# Mutating a minibinder against lactaldehyde reductase

The target is a bacterial lactaldehyde reductase.

Target sequence: MLIAANMAGIAFSNAQVGLVHALAHSVGAKFKVHHGLANSILLPACLRYNADACGEIYLNILSALGVNIERIQPDEAGDVLADKIVEFTKKLSLPQKLRDVGVPEKGLKECSEIALSDGAIIYNPKFVTDSTEILRIYQLAW

Starting binder: YEEALEAIRLDYDDEDAERAVRIAEKLIRRMKGFSEDEAREYLREILQEAMEDDEFDVFILLAYLIAWERAKRRIKKKKK

The predicted pose of the binder on its target:
Amino acid sequence: MLIAANMAGIAFSNAQVGLVHALAHSVGAKFKVHHGLANSILLPACLRYNADACGEIYLNILSALGVNIERIQPDEAGDVLADKIVEFTKKLSLPQKLRDVGVPEKGLKECSEIALSDGAIIYNPKFVTDSTEILRIYQLAW
Amino acid sequence: YEEALEAIRLDYDDEDAERAVRIAEKLIRRMKGFSEDEAREYLREILQEAMEDDEFDVFILLAYLIAWERAKRRIKKKKK
């Protein structure tokens, strides 16, 4: 098995993407945003949120992408990975912000409360107990 | 035995991640010989198809990213 395959499997297990899925499901259900598109918009912000808990995993993903990680600290890896994803989605002309896909700023608070109750959020590497943390993520991605 | 089956269900996202890697490897082979513009256009097309079929998710995005970065490195190496 290739090293990249093992690193990708470890990095994107249910425990690593649960936050993204919970947030995407909420805005998708409320505002009829395609689930995959919502995921792609929210993923960079969620990676930055989880960065202090997942730095070694994120370094493994970056190494699989061909990034020289010798001078990247674990606590920097989330931002670097998020930037790579944004750069890629821009190259493919995907929407970058929730406002670009019809999500109103006023709707973010209700979505954050719905997302907190989503079962997938339990698997997040960081314990999320307060919808205001989720609201901040939404606001960054808006 | 039933407990083992339940443990496999709990690893479902790991299977999605492994599928994403297999997809990335297929795309890397498919894009052999592509220019950067051809790779971008191809990935844009299959991404649009995945969205229309409700198959686009985080793992598919990862697969496309891996394939894109590997194709770009191959193209850059050939130009030198």

Every structure and binding outcome here is computed, and none has been measured.

## E3->R, F56->L, Y64->I

Should E3->R, F56->L and Y64->I be made, recognition of the target is predicted to deteriorate sharply. In the starting binder, loop residue F56 rests against target G36 and S40, Y64 on helix 3 meets target F88, and E3 has no stable partner. The variant cannot be placed reliably, perhaps because it loses aromatic packing.

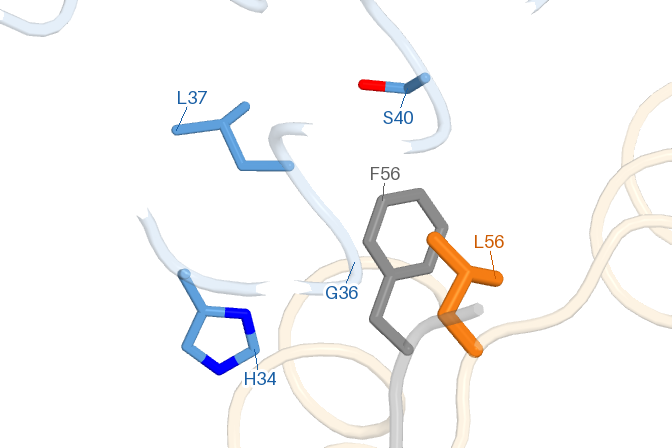
F56->L near target H34, G36, L37 and S40, with the old side chain gray, the new one orange and target residues blue. In every panel, a dashed line is a polar contact in that particular model; only those that persist from model to model count as bonds in the text.

## D11->G, F56->L, V58->P

Predicted affinity following D11->G, F56->L and V58->P turns out lower. G11 only grazes the target, and L56 trades target S40 for a backbone hydrogen bond to N39. Position 58 leaves target F12 for V20 and L43, keeping N39. The binder shifts, and lost packing by its A17, V21 and F59 may outweigh these gains.

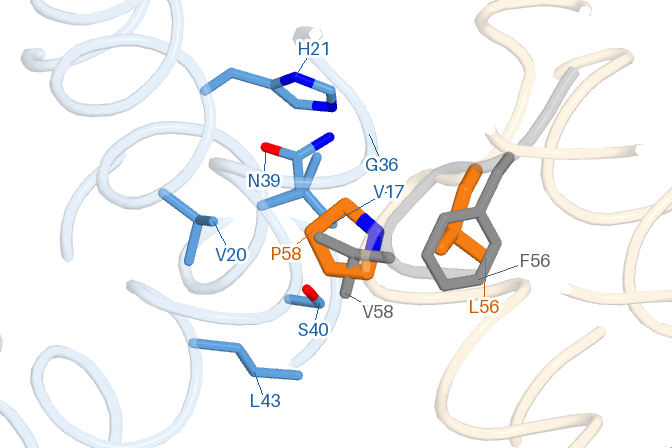
V58->P and F56->L with target V20, G36, N39 and L43.

## L65->G, E69->W

The modelled interaction between the target and the L65->G, E69->W variant suffers. Binder L65 on helix 3 lies against target L65 and F88, which glycine hardly reaches. W69 lies along target L65, K84 and E87 but gives up the glutamate's salt bridge to K84. Either loss could matter, and glycine may also loosen the helix.

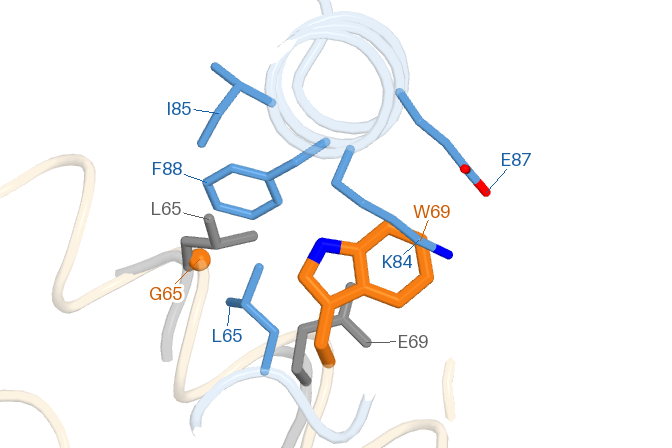
E69->W and L65->G with target L65, K84, E87 and F88.

## R40->H, F59->W, W68->M

With R40->H, F59->W and W68->M, recognition is expected to continue about unaltered. H40 keeps target K91, W59 keeps target F12 and V17 while adding S13, and M68 holds target F88 but releases K91. These positions seem to accept substitutes that preserve their main packing. The starting design remains the baseline.

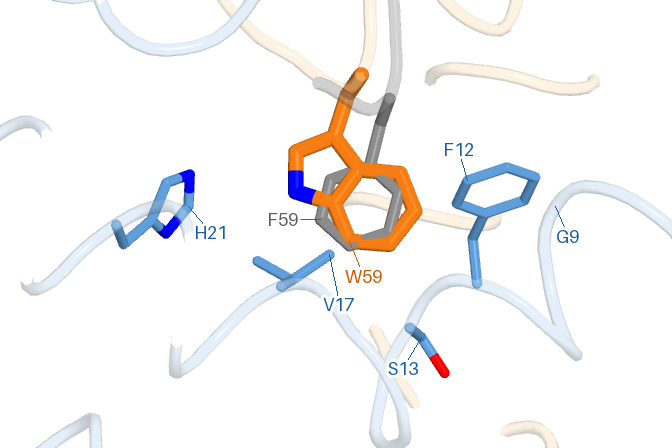
F59->W with target F12, S13 and V17.

## L61->P, L62->A, L65->F

Computed affinity after L61->P, L62->A and L65->F is far lower. These leucines form a hydrophobic face on helix 3, covering target A8, F12, S40, L65 and F88, and no dependable pose emerges without them. A proline kink, a cavity left by alanine or crowding by phenylalanine could each contribute.

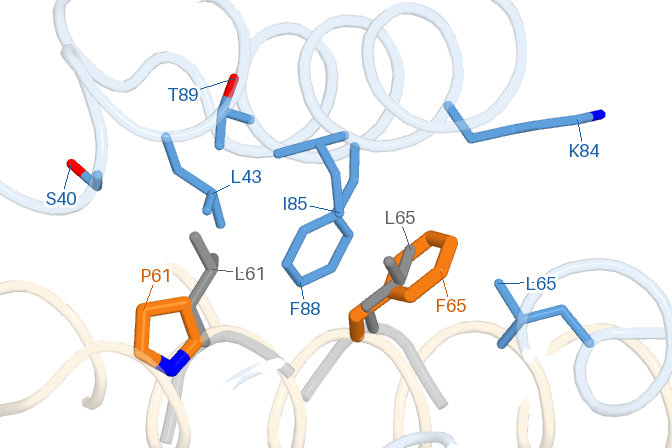
L65->F and L61->P with target S40, L65 and F88.

## L43->V, L47->V, V58->D

The predicted interaction suffers badly in the L43->V, L47->V, V58->D variant. In the baseline, L43 and L47 on helix 2 reach target F88 and L94, while V58 meets target F12 and N39. The variant's placement is uncertain, but shortening the leucines and putting a charge beside an aromatic ring are both plausible costs.

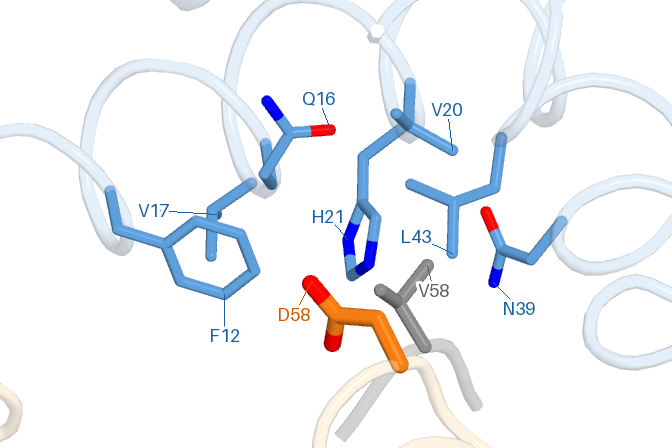
V58->D with target F12, V17, V20 and N39.

## F56->M, L65->M

Should F56->M and L65->M be made, modelled recognition deteriorates greatly. M56 keeps target G36 and hydrogen-bonds through its backbone to N39, while M65 adds target K84 and I85. The binder moves, however, and its A17, V21 and L43 lose their packing partners. Extra local contacts apparently need not mean a better overall fit.

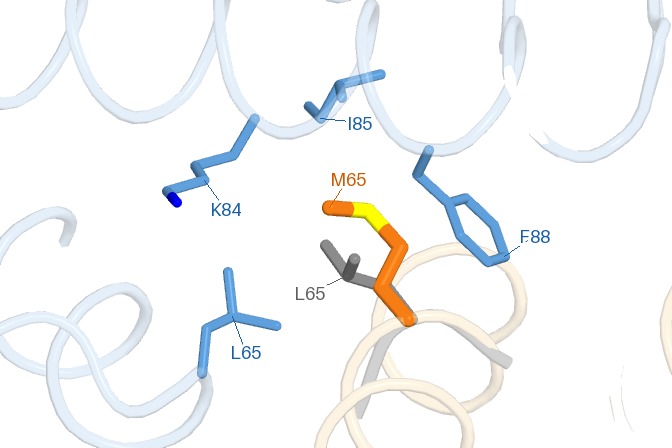
L65->M with target L65, K84, I85 and F88.

## D14->T, R44->F, L62->K

Affinity following D14->T, R44->F and L62->K is predicted to be much lower. D14 has no lasting contact in the baseline, but R44 hydrogen-bonds to target S93 and L62 sits against target A8 and F12. No trustworthy pose results, possibly because phenylalanine cannot supply that bond and lysine brings charge into a greasy patch.

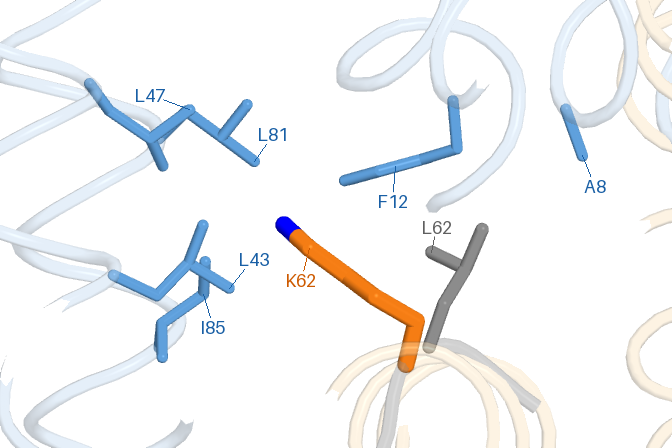
L62->K laid onto the baseline pose, with target A8, F12, L81 and I85.

## V58->I, L61->I

The computed interaction with the V58->I, L61->I variant suffers. I58 gives up target F12 and N39 for glancing contacts, and binder I61 moves from target S40 and F88 to L43. Both mutations stay hydrophobic, which suggests that shape also matters at this end of helix 3.

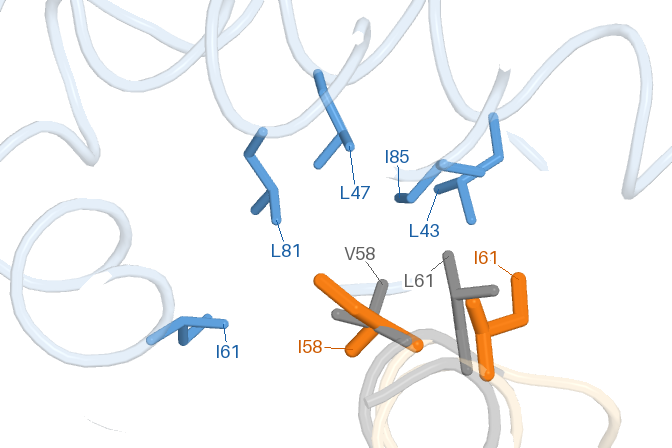
V58->I and L61->I with target L43, L47, I61 and L81, the old binder laid onto the new pose.

## L43->Y, R44->Y, R73->Y

Make L43->Y, R44->Y and R73->Y, and predicted recognition deteriorates steeply. The original side chains contact target F88, S93 and G66, respectively. The variant has no convincing placement, so we can only infer that rigid rings suit at least one of these sites poorly.

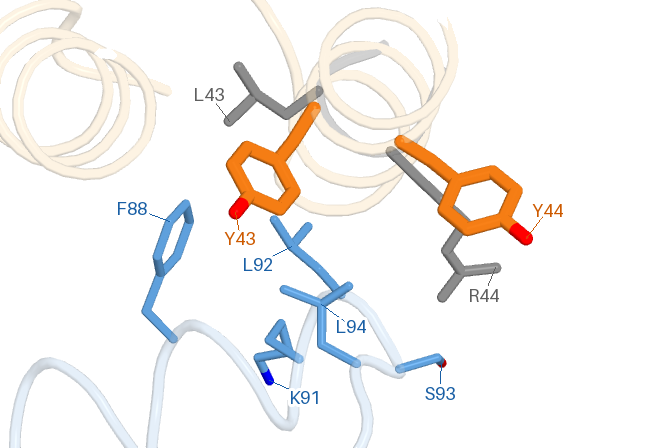
R44->Y and L43->Y laid onto the baseline pose, with target F88, K91 and S93.

## Q48->Y, V58->P, L62->I

Predicted affinity following Q48->Y, V58->P and L62->I turns out higher. Y48 reaches target L94, where glutamine had no regular partner. P58 leaves target F12 to nestle among V17, V20, H21 and N39, and I62 moves from target A8 and F12 to I61, L81 and I85. The binder resettles, bringing its D16 and R19 onto the target loop from I10 to S13.

Proline is often comfortable at the start of a helix, as here. Yet V58->P also appeared in a weaker variant, so the credit belongs to the combination. All three mutations enter the baseline.

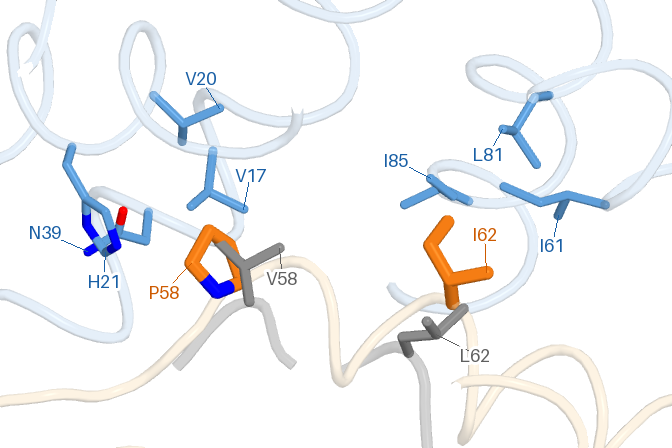
V58->P and L62->I with target V17, V20, H21, N39, I61, L81 and I85.

## Y1->P, A4->I

The modelled interaction benefits from Y1->P and A4->I. Neither position touches the target consistently before or after, so contacts do not explain the gain. Both mutations are carried forward.

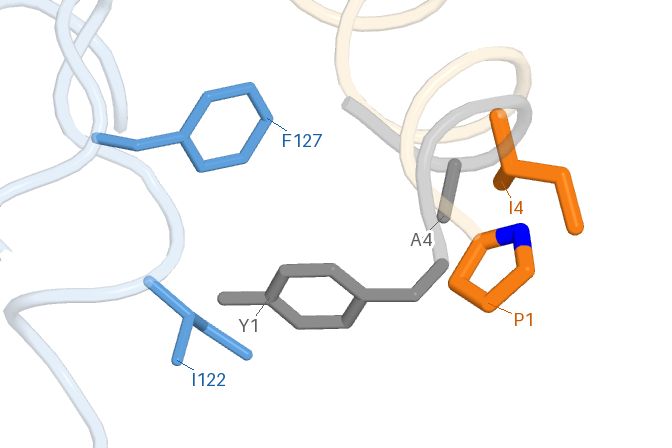
Y1->P and A4->I with target I122 and F127.

## D16->Y, R40->G

Should D16->Y and R40->G be made, recognition is expected to deteriorate. D16 on helix 1 hydrogen-bonds to both the backbone and side chain of target S13, whereas tyrosine finds no stable contact. G40 loses the packing against target K91. Binder R19 also lets go of target I10 and A11, suggesting a looser hold on that loop.

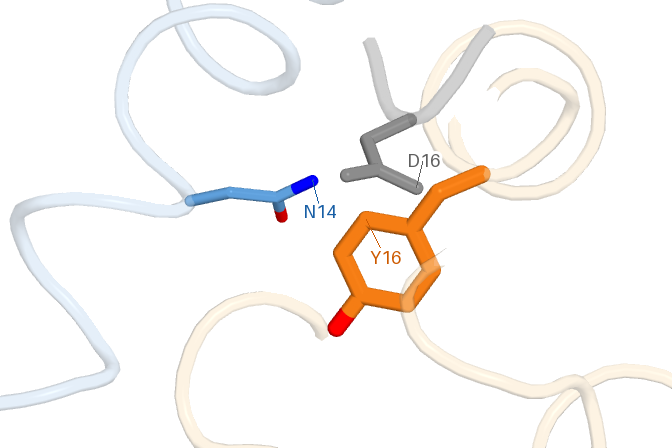
D16->Y with target N14, the old binder laid onto the new pose.

## R40->I, F56->L, W68->Y

Computed affinity after R40->I, F56->L and W68->Y comes out lower. Locally, little changes: I40 keeps target K91, L56 stays by target G36 and N39, and Y68 keeps target F88 while adding K91. The cost may lie in a shifted pose, which breaks hydrogen bonds from binder D14 to target N60 and from binder R19 to target A11.

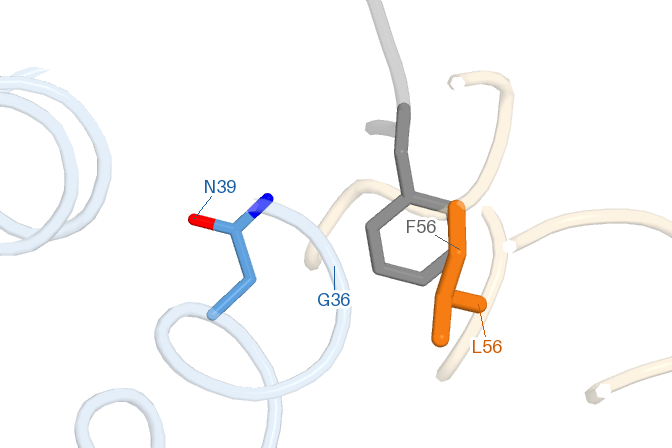
F56->L with target G36 and N39.

## Y12->H, F56->V

The predicted interaction with the Y12->H, F56->V variant suffers heavily. H12 loses the tyrosine's contact with target S13, and V56 merely brushes target G36 and N39, where phenylalanine packed. Both replacements may be too short to reach their partners.

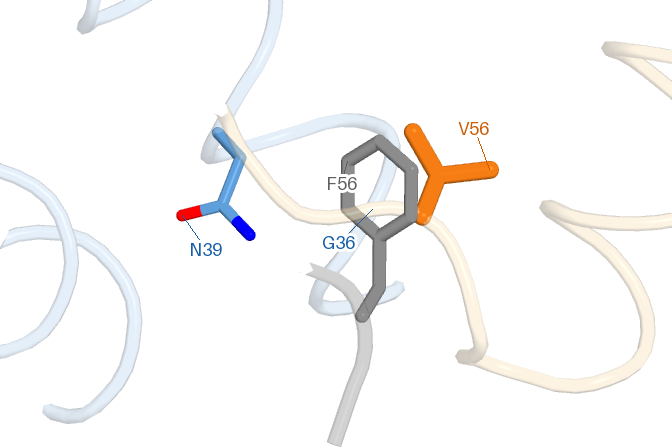
F56->V with target G36 and N39.

## F56->L, F59->R, W68->Y

With F56->L, F59->R and W68->Y, modelled recognition deteriorates. F59 sits among target F12, Q16, V17 and I61, and arginine retains only V17. Charge probably suits this largely nonpolar site poorly, though L56 and Y68, which repeat their earlier contacts, may share the blame.

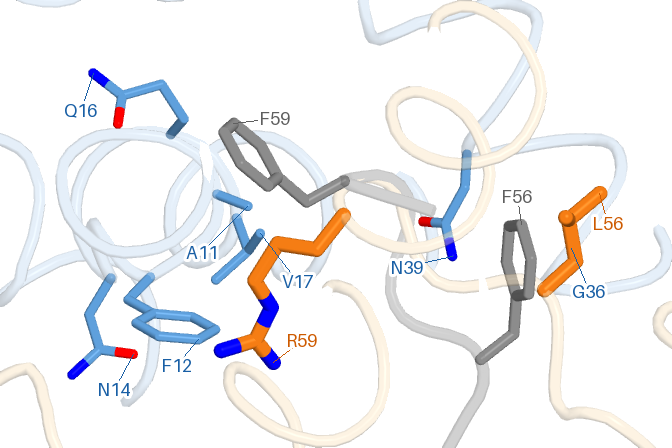
F59->R and F56->L with target F12, Q16, V17, G36 and N39.

## D11->G, R40->I, F56->L

Predicted affinity following D11->G, R40->I and F56->L is essentially unchanged, and the baseline stays. Position 11 has no stable contact either way. I40 keeps target K91, and L56 keeps target G36 with a backbone hydrogen bond to N39. That pair fared worse alongside W68->Y, so either Y68 costs something or G11 compensates. The similar contacts do not settle which.

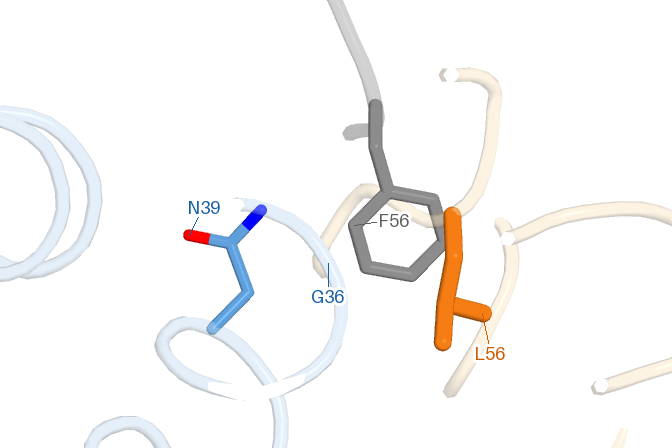
F56->L beside target G36 and N39.

## What this target wants

The best design carries Y1->P, A4->I, Q48->Y, V58->P and L62->I. It has a confidently modelled interface and is predicted to bind far better than the start.

Final binder: PEEILEAIRLDYDDEDAERAVRIAEKLIRRMKGFSEDEAREYLREILYEAMEDDEFDPFILIAYLIAWERAKRRIKKKKK

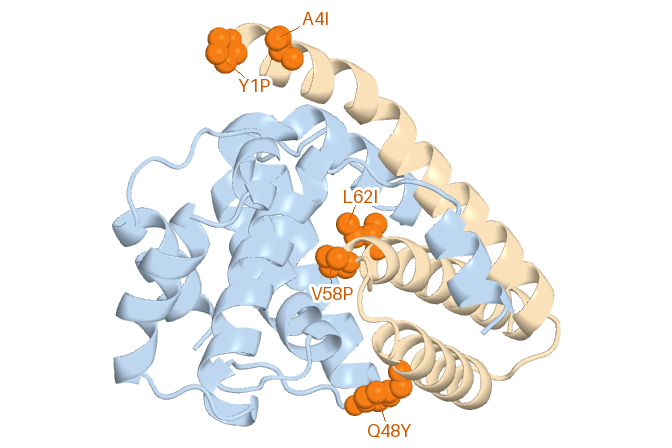
The final complex, with the target pale blue, the binder pale orange and mutated side chains as orange spheres.

The predictions favor a closely fitted hydrophobic face on helix 3. P58 and F59 cover the area around target V17, L61 meets target S40 and L43, I62 meets target I61, and binder L65 lies against target L65, I85 and F88. Beside this face they favor aromatic rings, with F56 against target G36 and N39 and Y48 against target L94. No variant replacing F56 improves, although one with leucine holds level.

Around that core, the preferred design supplies hydrogen bonds: binder D14 to target N60, D16 to target S13, and R19 and R44 to the backbones of target A11 and L92. Binder positions 40 and 68 allow some variation, as does 59 if it stays aromatic. P1 and I4 help as a pair for no evident contact reason.

The predictions disfavor charge at binder positions 58, 59 and 62, small side chains at 56 and 65, and proline deeper into helix 3. Even mild hydrophobic swaps can disturb the pose. Because the mutations come in groups, each single-position preference remains an inference.